# Stepwise edits to a nanobody against an Empedobacter brevis DUF4384 protein

The target was a DUF4384 domain-containing protein from Empedobacter brevis.

Target sequence: MKKFIINSAIFLGNLAAFGQTADTIHLAEINMKPFEKNKMFIENKGRLSQVRVHSASSIATSVLLKKDVLLRGIEFYFGSTDVQLCDEFVSRLLIFDENFLRIIPDNDIYYTIDASLGQKKIFNVEPYNLKLEKNKRYYIGLRFEPSKHCKQFIFQAVNHKNMKTIIDTYISTSTPQNTYNDVGIRYKLYYK

Starting nanobody (VHH), numbered sequentially rather than by an antibody scheme: QLQLVESGGGLVQAGGSMRLSCAASGFPANNPVGWHRQAPGKQRELVAKIMPLMIITDDSVKGRFTISRDNTKNTVYLQMNSLKVEDTAVYYCAAEARRGGKLETYWGQGTQVTVSS

Here is the predicted structure of the unmutated complex.
């Protein structure tokens, strides 16, 4: 199996966690073209902050769109040299609808993320043909995989009223237990 | 009875360090607790907040201030290093708890921090 690291995807690492036989697991090989940025994007704004999360956590921030979009990419911002605890971590992209149903598979795609200050990662989601509707609430975020060396991870975040952020050690129910207001992980959504 | 008592403020020279304490009695374990500050003529602003799975730190104090919790003492700390004159403010502890199904925020009385040049 040849690993491809194109922007954001590593397809190894979850086999032992789920107890599946290695011989029967399809490790998706994704040839991800470089993401082409455009001027069509939406971002959350507010007072800048940093959020530090424990490893093996899931964190997702609500998005309420003012127009219908075809989602192309999600950009997150990581790390601060003043508080950087790890330089690299493995994560899984999370996208939920308003009923907390996953819009993309959670156990097929892993991303290695450089957590250095000023580092950002664009997750190309064009292959999923994700249509997000005006006035519907979605949640976007990351699940962090456990690491021997990295116990905590740092996102750039924004503080703004009416934001909701969900954090949990395991997101398995339709009703999240840890919802926090007024903070969101900093994002940029590219659309068409 | 829910109570928040801040301590540890005072006068310190620029470049110095100080630790604030917020003793929280009657609150659930691991409840969200934050430190806010209000400088003269300015609005109260969040400095740092500790929650069960997440710590938030305002960018103005990143790398200098650290929030932590001692579970055995029901106390939340704000360690302030490399203090600057602009950190001069009244610092308030704020804790969240549900009361009758409502999420409520409770505030301490505040402790003055003065950083001299």
């Amino acid at each position: 199996m040849k690993k491809f690291i194109i922007n954001s995807a590593i397809f190894l690492g979850n086999l032992a966690a789920f107890g599946q036989t290695a011989d029967t697991i399809h490790l998706a090989e994704i040839n991800m073209k470089p993401f082409e940025k455009n001027k069509m994007f939406i971002e959350n704004k507010g007072r800048l902050s940093q959020v530090r999360v424990h490893s093996a956590s899931s964190i997702a921030t609500s998005v309420l769109l003012k127009k219908d979009v075809l989602l192309r990419g999600i950009e997150f911002y990581f790390g601060s040299t003043d508080v950087q605890l790890c330089d690299e971590f493995v994560s899984r992209l999370l996208i939920f609808d308003e009923n907390f149903l996953r819009i993309i598979p959670d156990n097929d795609i892993y991303y290695t993320i450089d957590a250095s200050l000023g580092q950002k990662k664009i997750f190309n989601v064009e292959p999923y043909n994700l249509k997000l509707e005006k006035n519907k609430r979605y949640y976007i975020g990351l699940r962090f995989e456990p690491s021997k060396h990295c116990k905590q991870f740092i996102f750039q975040a924004v503080n703004h009223k009416n934001m909701k952020t969900i954090i949990d050690t395991y997101i398995s129910t339709s009703t999240p237990q840890n919802t926090y207001n007024d903070v969101g992980i900093r994002y940029k959504l590219y659309y068409k | 009875q829910l109570q928040l008592v801040e301590s540890g403020g005072g006068l310190v020279q620029a470049g110095g360090s100080m630790r604030l304490s917020c003793a929280a009695s009657g609150f659930p374990a691991n409840n969200p607790v934050g430190w806010h500050r209000q400088a003269p003529g300015k609005q109260r602003e969040l400095v740092a907040k500790i929650m069960p799975l997440m710590i938030i730190t305002d960018d103005s104090v990143k790398g200098r201030f650290t929030i932590s919790r001692d579970n055995t003492k029901n106390t939340v700390y704000l360690q302030m290093n490399s203090l600057k004159v602009e950190d001069t403010a009244v610092y308030y502890c704020a804790a969240e708890a549900r009361r009758g199904g409502k999420l409520e925020t409770y505030w301490g009385q505040g402790t003055q921090v003065t950083v001299s040049s």

Every structure and outcome described here was computed, and none was measured.

## The CDR2 strand and its flanks

Step 1 introduced p.Ile56Val/p.Asp58Glu into the binder's CDR2. Ile56 had rested against target Val51 and Val183, while Asp58 lay against target Arg47 and formed a salt bridge with it. The pair was predicted to destabilize the complex greatly and was dropped. The binder could no longer be placed reliably, so no new contacts could be read, and either edit might have been responsible.

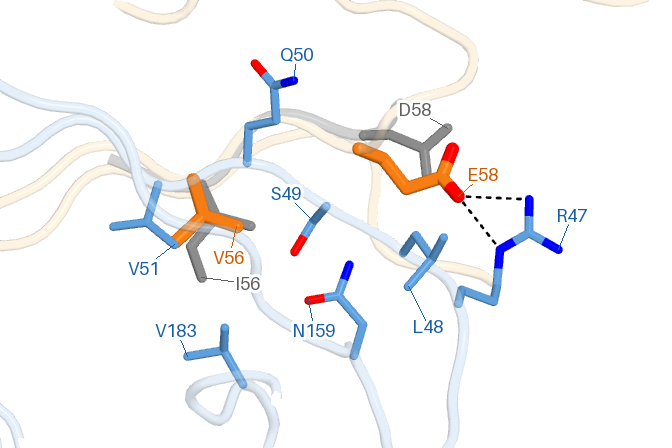
The p.Ile56Val/p.Asp58Glu edits, with old side chains in gray, new ones in orange, and target residues including Arg47, Val51 and Val183 in blue. Throughout, dashed lines are the polar contacts of just the one model drawn; only those that persist from model to model count as bonds in the text.

Step 2 applied p.Asp58Glu alone, lengthening the acidic partner of target Arg47. It was computed to be strongly unfavorable, and the starting design remained the parent sequence. Again no dependable binding geometry emerged. Because glutamate keeps the charge and adds only a methylene group, the reach or shape of aspartate probably mattered.

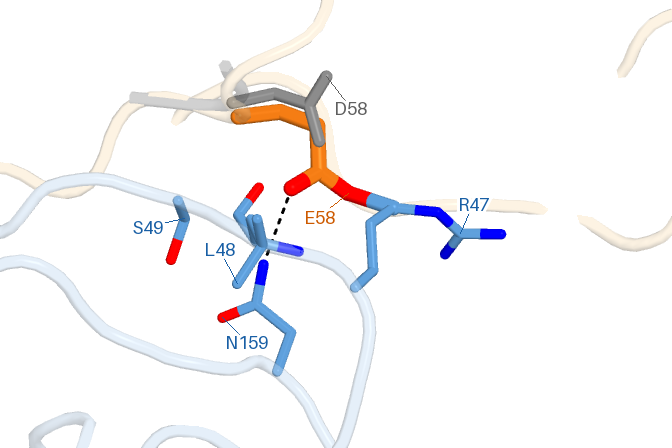
The p.Asp58Glu edit beside target Arg47, Leu48, Ser49 and Asn159.

Step 3 made p.Met51Val/p.Ile56Met in CDR2, where Met51 had touched target Tyr180 and Ile56 had touched target Val51 and Val183. The combination was predicted to be highly deleterious and was discarded. Binder Val51 still reached the tyrosine, but Met56 traded target Val183 for Ser49, the binder shifted, and its Met54 left target Tyr180. Flexible methionine may have fitted the hydrophobic patch less well than isoleucine, although neither edit was isolated.

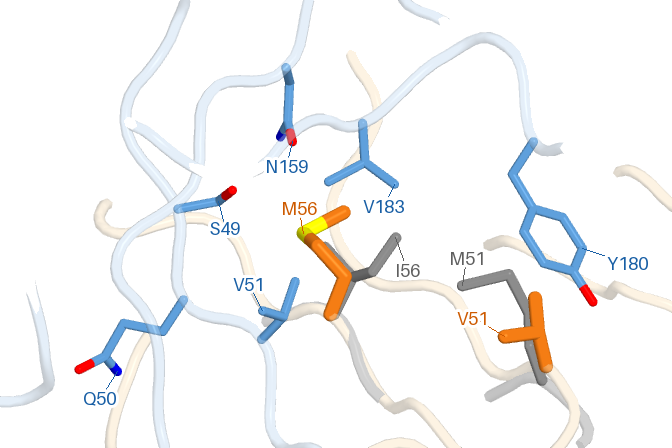
The p.Met51Val/p.Ile56Met edits with target Ser49, Val51, Tyr180 and Val183.

Step 4 introduced p.Met51Ser/p.Arg98Gln. Binder Met51 had leaned on target Tyr180, whereas Arg98 in CDR3 had no persistent partner. Together the edits were predicted to stabilize the complex, and both entered the parent sequence. Ser51 stayed against the tyrosine and added a hydrogen bond to it, while Gln98 remained unengaged.

Elsewhere, binder Pro32 met target Tyr180, the backbone of binder Pro52 hydrogen-bonded to target His54, and binder Leu53 reached target Ser55. Binder Met54 left target Val51, and binder Asp58 kept only its salt bridge to target Arg47. A small polar residue at 51 plausibly let the loops settle around the tyrosine, though a contribution from Gln98 could not be excluded.

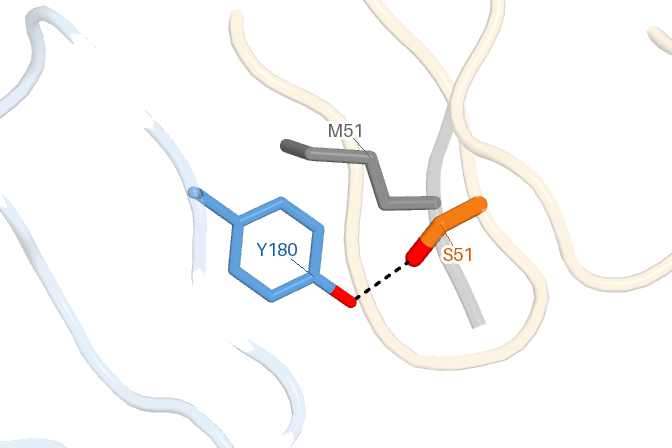
The p.Met51Ser edit next to target Tyr180.

Step 5, p.Asp58Tyr, put an aromatic ring in place of the carboxylate paired with target Arg47. A large destabilization was predicted, and the parent sequence was retained. Tyr58 lay against target Arg47, Ser49 and Asn159 and hydrogen-bonded to the asparagine, and the backbone of binder Leu46 bonded to the arginine. These gains apparently could not replace the salt bridge, or the lost links from binder Pro32 and Pro52 to target Tyr180 and His54, respectively.

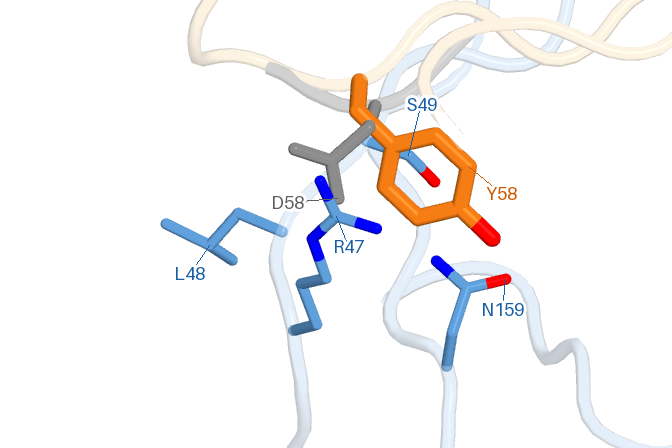
The p.Asp58Tyr edit among target Arg47, Leu48, Ser49 and Asn159.

## CDR2 near target Arg52, His54 and Tyr180

In step 6, p.Met54Phe replaced a binder side chain that touched target Ile167 and Tyr180. The edit was computed to be very unfavorable and was not kept. Phe54 held the same partners, and binder Lys49 gained a salt bridge to target Asp182. However, binder Ser51 lost its hold on target Tyr180, and binder Leu53 left target Ser55. The rigid ring may have disturbed the loop's fit around the tyrosine.

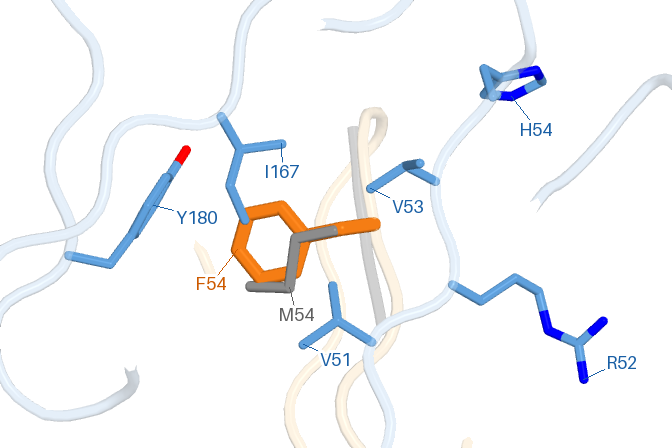
The p.Met54Phe edit with target residues including His54, Ile167 and Tyr180.

Step 7 introduced p.Pro52Tyr/p.Glu96Tyr. The backbone of Pro52 had hydrogen-bonded to target His54, and Glu96 in CDR3 had only grazed target Thr179 and Asn181. Predicted to be severely deleterious, the pair was set aside. The variant had no trustworthy placement on the target. Losing proline's restraint on the loop or adding bulk at either site could have been the cause.

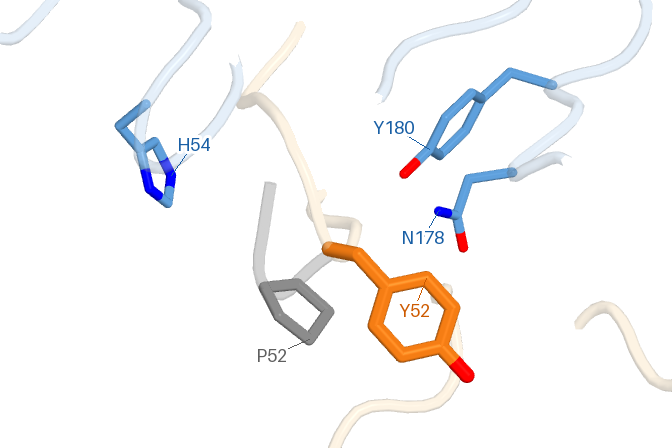
The p.Pro52Tyr edit, overlaid on the parent's pose, with target His54, Asn178 and Tyr180.

Step 8, p.Ile55Val, shortened a binder residue whose backbone hydrogen-bonded to that of target Arg52. This was predicted to destabilize the complex, so isoleucine stayed. Val55 kept the backbone bond, and the contacts did not explain the decline.

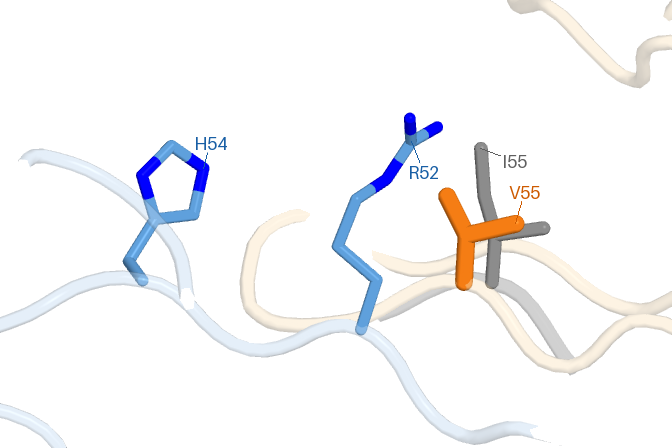
The p.Ile55Val edit beside target Arg52 and His54.

Step 9 made p.Ile55Arg at the same backbone partner of target Arg52. It was computed to be strongly unfavorable and was dropped. The binder's position became uncertain. A long cationic side chain so near the target's arginine may have been repelled or crowded.

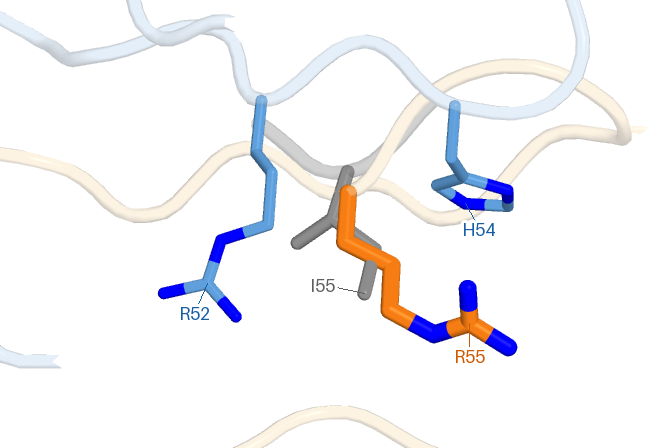
The p.Ile55Arg edit, superimposed on the parent's pose, near target Arg52 and His54.

Step 10, p.Ser51Gly, removed the side chain from the binder residue that touched and hydrogen-bonded to target Tyr180. The change was predicted to be deleterious, and serine was retained. Gly51 made only glancing contact with the tyrosine. Binder Pro52 lost its bond to target His54, and binder Leu53 moved from target Ser55 and Asn178 to Asp168. Small size alone thus seemed insufficient, and the serine hydroxyl probably helped to position the loop.

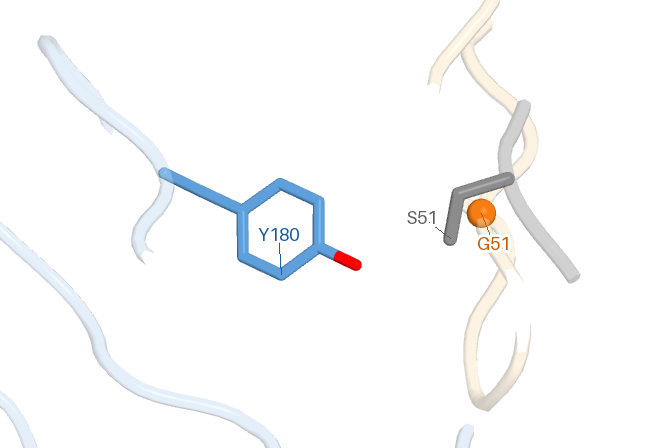
The p.Ser51Gly edit facing target Tyr180.

Step 11 combined p.Pro52Ser/p.Thr57Val. Both old residues had hydrogen-bonded through their backbones, Pro52 to target His54 and Thr57 to the backbone of target Gln50. The edits were predicted to destabilize the complex markedly and were not carried forward. Val57 preserved its bond, but binder Ser52 scarcely reached the histidine, and binder Leu53 left target Ser55. This suggested that proline had shaped the loop, although the edits were not separated.

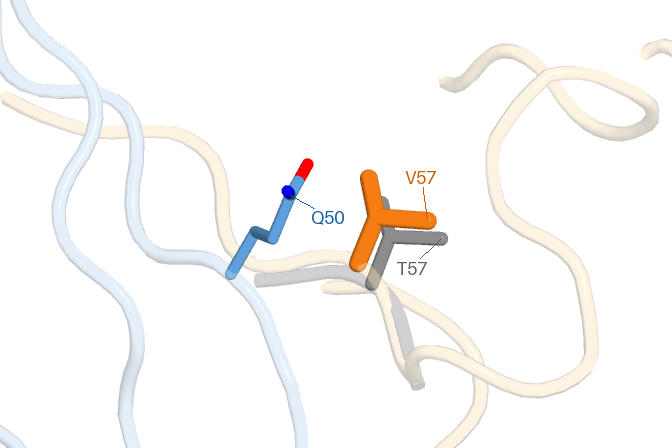
The p.Thr57Val edit opposite target Gln50.

## The surface from target Thr179 to Val183

Step 12 introduced p.Pro32Phe/p.Ile56Phe. Pro32 in CDR1 had rested on target Tyr180, and Ile56 on target Val51 and Val183. The result was computed to be highly unfavorable, leaving the parent sequence unchanged. No reliable arrangement of the complex was obtained. Either ring could have been too large for its site.

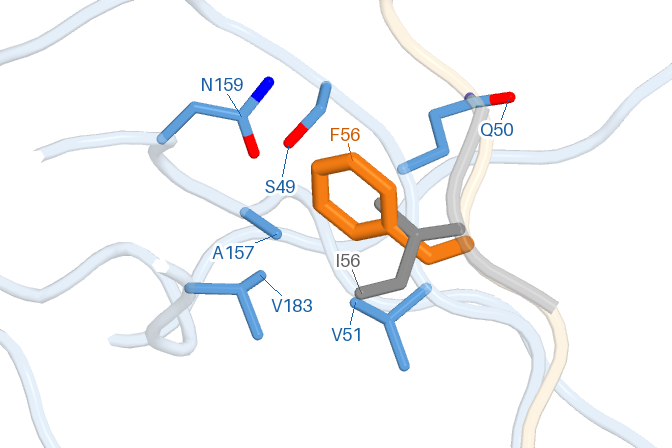
The p.Ile56Phe edit with target residues including Val51, Ala157 and Val183.

In step 13, p.Glu96Phe altered the CDR3 residue that brushed target Thr179 and Asn181. It was predicted to be severely deleterious and was discarded. The binder could not be positioned with confidence, which such faint original contacts did not explain. An aromatic residue here may have disturbed the binder's own loops, a reading also compatible with step 7.

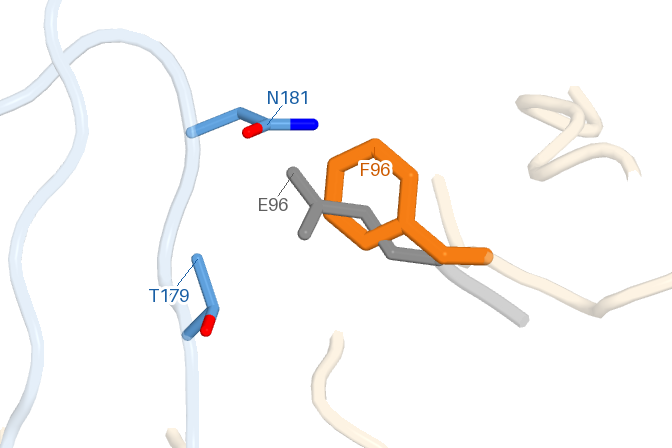
The p.Glu96Phe edit, overlaid on the parent's pose, with target Thr179 and Asn181.

Step 14 applied p.Met54Tyr to the binder methionine lying against target Ile167 and Tyr180. The complex was predicted to be greatly destabilized, and methionine stayed. No dependable contacts could be assigned. Together with step 6, this suggested that the site accommodated a flexible, unbranched chain better than an aromatic ring.

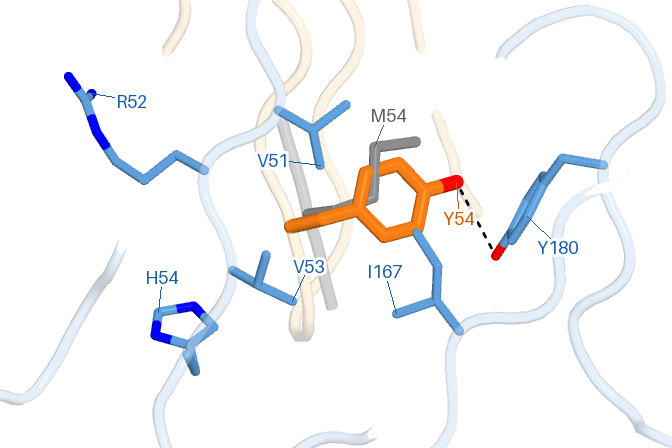
The p.Met54Tyr edit near target residues including Val53, Ile167 and Tyr180.

## The strand pairing at target Gln50 and Arg52, and the periphery

Step 15 made p.Ile55Thr, where binder isoleucine had paired with target Arg52 through the main chain. The edit was predicted to be beneficial and joined the parent sequence. Thr55 kept that pairing, and the backbone of neighboring binder Met54 gained a hydrogen bond to target His54. Since similarly sized valine had been unfavorable, the benefit probably came from the hydroxyl, which added polarity near the target's arginine and histidine while preserving the β-branching that suits a strand.

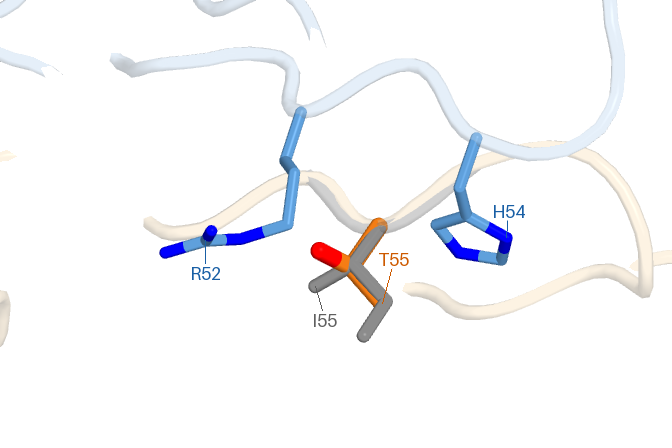
The p.Ile55Thr edit alongside target Arg52 and His54.

Step 16, p.Thr57Ile, changed the binder residue whose backbone bonded to that of target Gln50. The edit was predicted to be essentially neutral and was not adopted. Ile57 maintained the bond. Binder Lys49 gained a hydrogen bond to the backbone of target Asn181, and binder Ser60 to target Arg47, while binder Met54 lost its bond to target His54. A role played mainly through the backbone may have explained the tolerance.

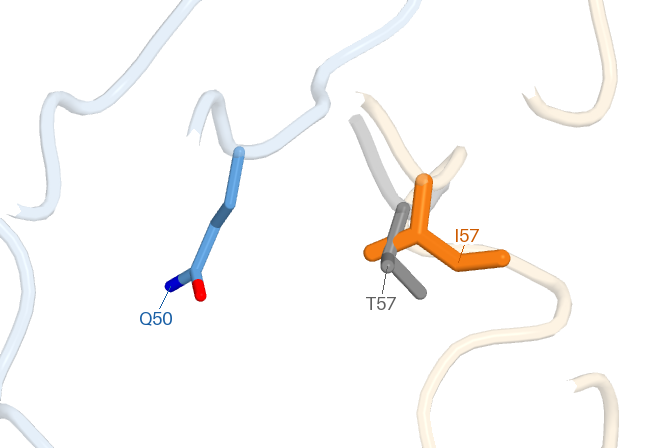
The p.Thr57Ile edit across from target Gln50.

Step 17 introduced p.Ala29Ser/p.Thr55Ile. Ala29 in CDR1 had made no lasting contact, and Thr55 had paired with the backbone of target Arg52. These edits were computed to be strongly unfavorable, and neither was kept. Ser29 found no steady partner and Ile55 retained the pairing, but binder Leu53 left target Ser55 and Ala56, and binder Met54 lost its bond to target His54. The direction agreed with step 15, although the larger effect left room for a contribution from Ser29.

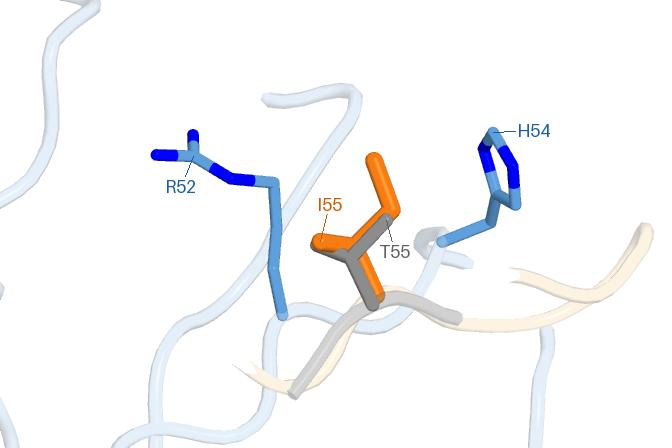
The p.Thr55Ile edit with target Arg52 and His54.

Step 18 made p.Thr57Ile/p.Leu103Ile. Thr57 had paired with the backbone of target Gln50, and Leu103 in CDR3 had lightly touched target Thr179 and Asn181. A roughly neutral effect was predicted, and the parent sequence stood. Ile57 kept its bond, Ile103 settled more closely against the same partners, and binder Lys49 again bonded to the backbone of target Asn181. These added contacts apparently contributed little.

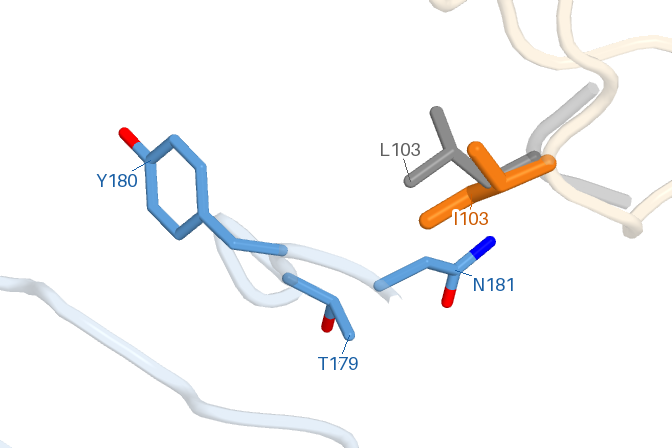
The p.Leu103Ile edit near target Thr179, Tyr180 and Asn181.

## The whole interface

The best design came from step 15 and carried p.Met51Ser/p.Ile55Thr/p.Arg98Gln. It was computed to be far more favorable than the starting nanobody, with a confidently modelled interface.

Final sequence: QLQLVESGGGLVQAGGSMRLSCAASGFPANNPVGWHRQAPGKQRELVAKISPLMTITDDSVKGRFTISRDNTKNTVYLQMNSLKVEDTAVYYCAAEAQRGGKLETYWGQGTQVTVSS

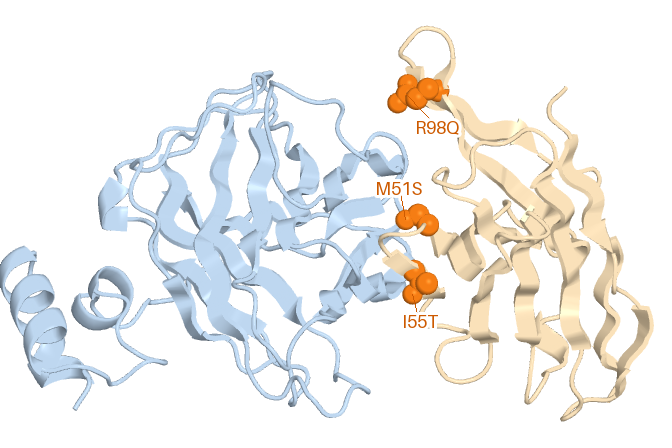
The final complex, with the target in pale blue, the binder in pale orange, and side chains that differ from the start as orange spheres.

The predictions favored a binder that ran CDR2 and the adjoining framework along a target strand. The backbones of binder Leu53, Thr55, Thr57 and Asp59 paired with those of target His54, Arg52, Gln50 and Leu48, respectively. Along this binder strand, position 55 did best with small, polar, β-branched threonine, and position 57 accepted threonine or isoleucine. Binder Ile56 supplied aliphatic contact with target Val51 and Val183, although it was never changed alone. Binder Glu45 and Asp58 formed salt bridges with target Arg47, and short, acidic aspartate was strongly preferred at 58.

Around target Tyr180, the predictions favored a small hydrogen-bonding serine at binder position 51 and a flexible methionine at 54, which also touched target Ile167. Binder Pro32 and Pro52 appeared worth keeping, on the evidence of paired edits only. The predictions disfavored aromatic rings at binder positions 54, 58 and 96, glutamate at 58, glycine at 51, and arginine or valine at 55, while closer CDR3 contact at 103 brought no evident gain.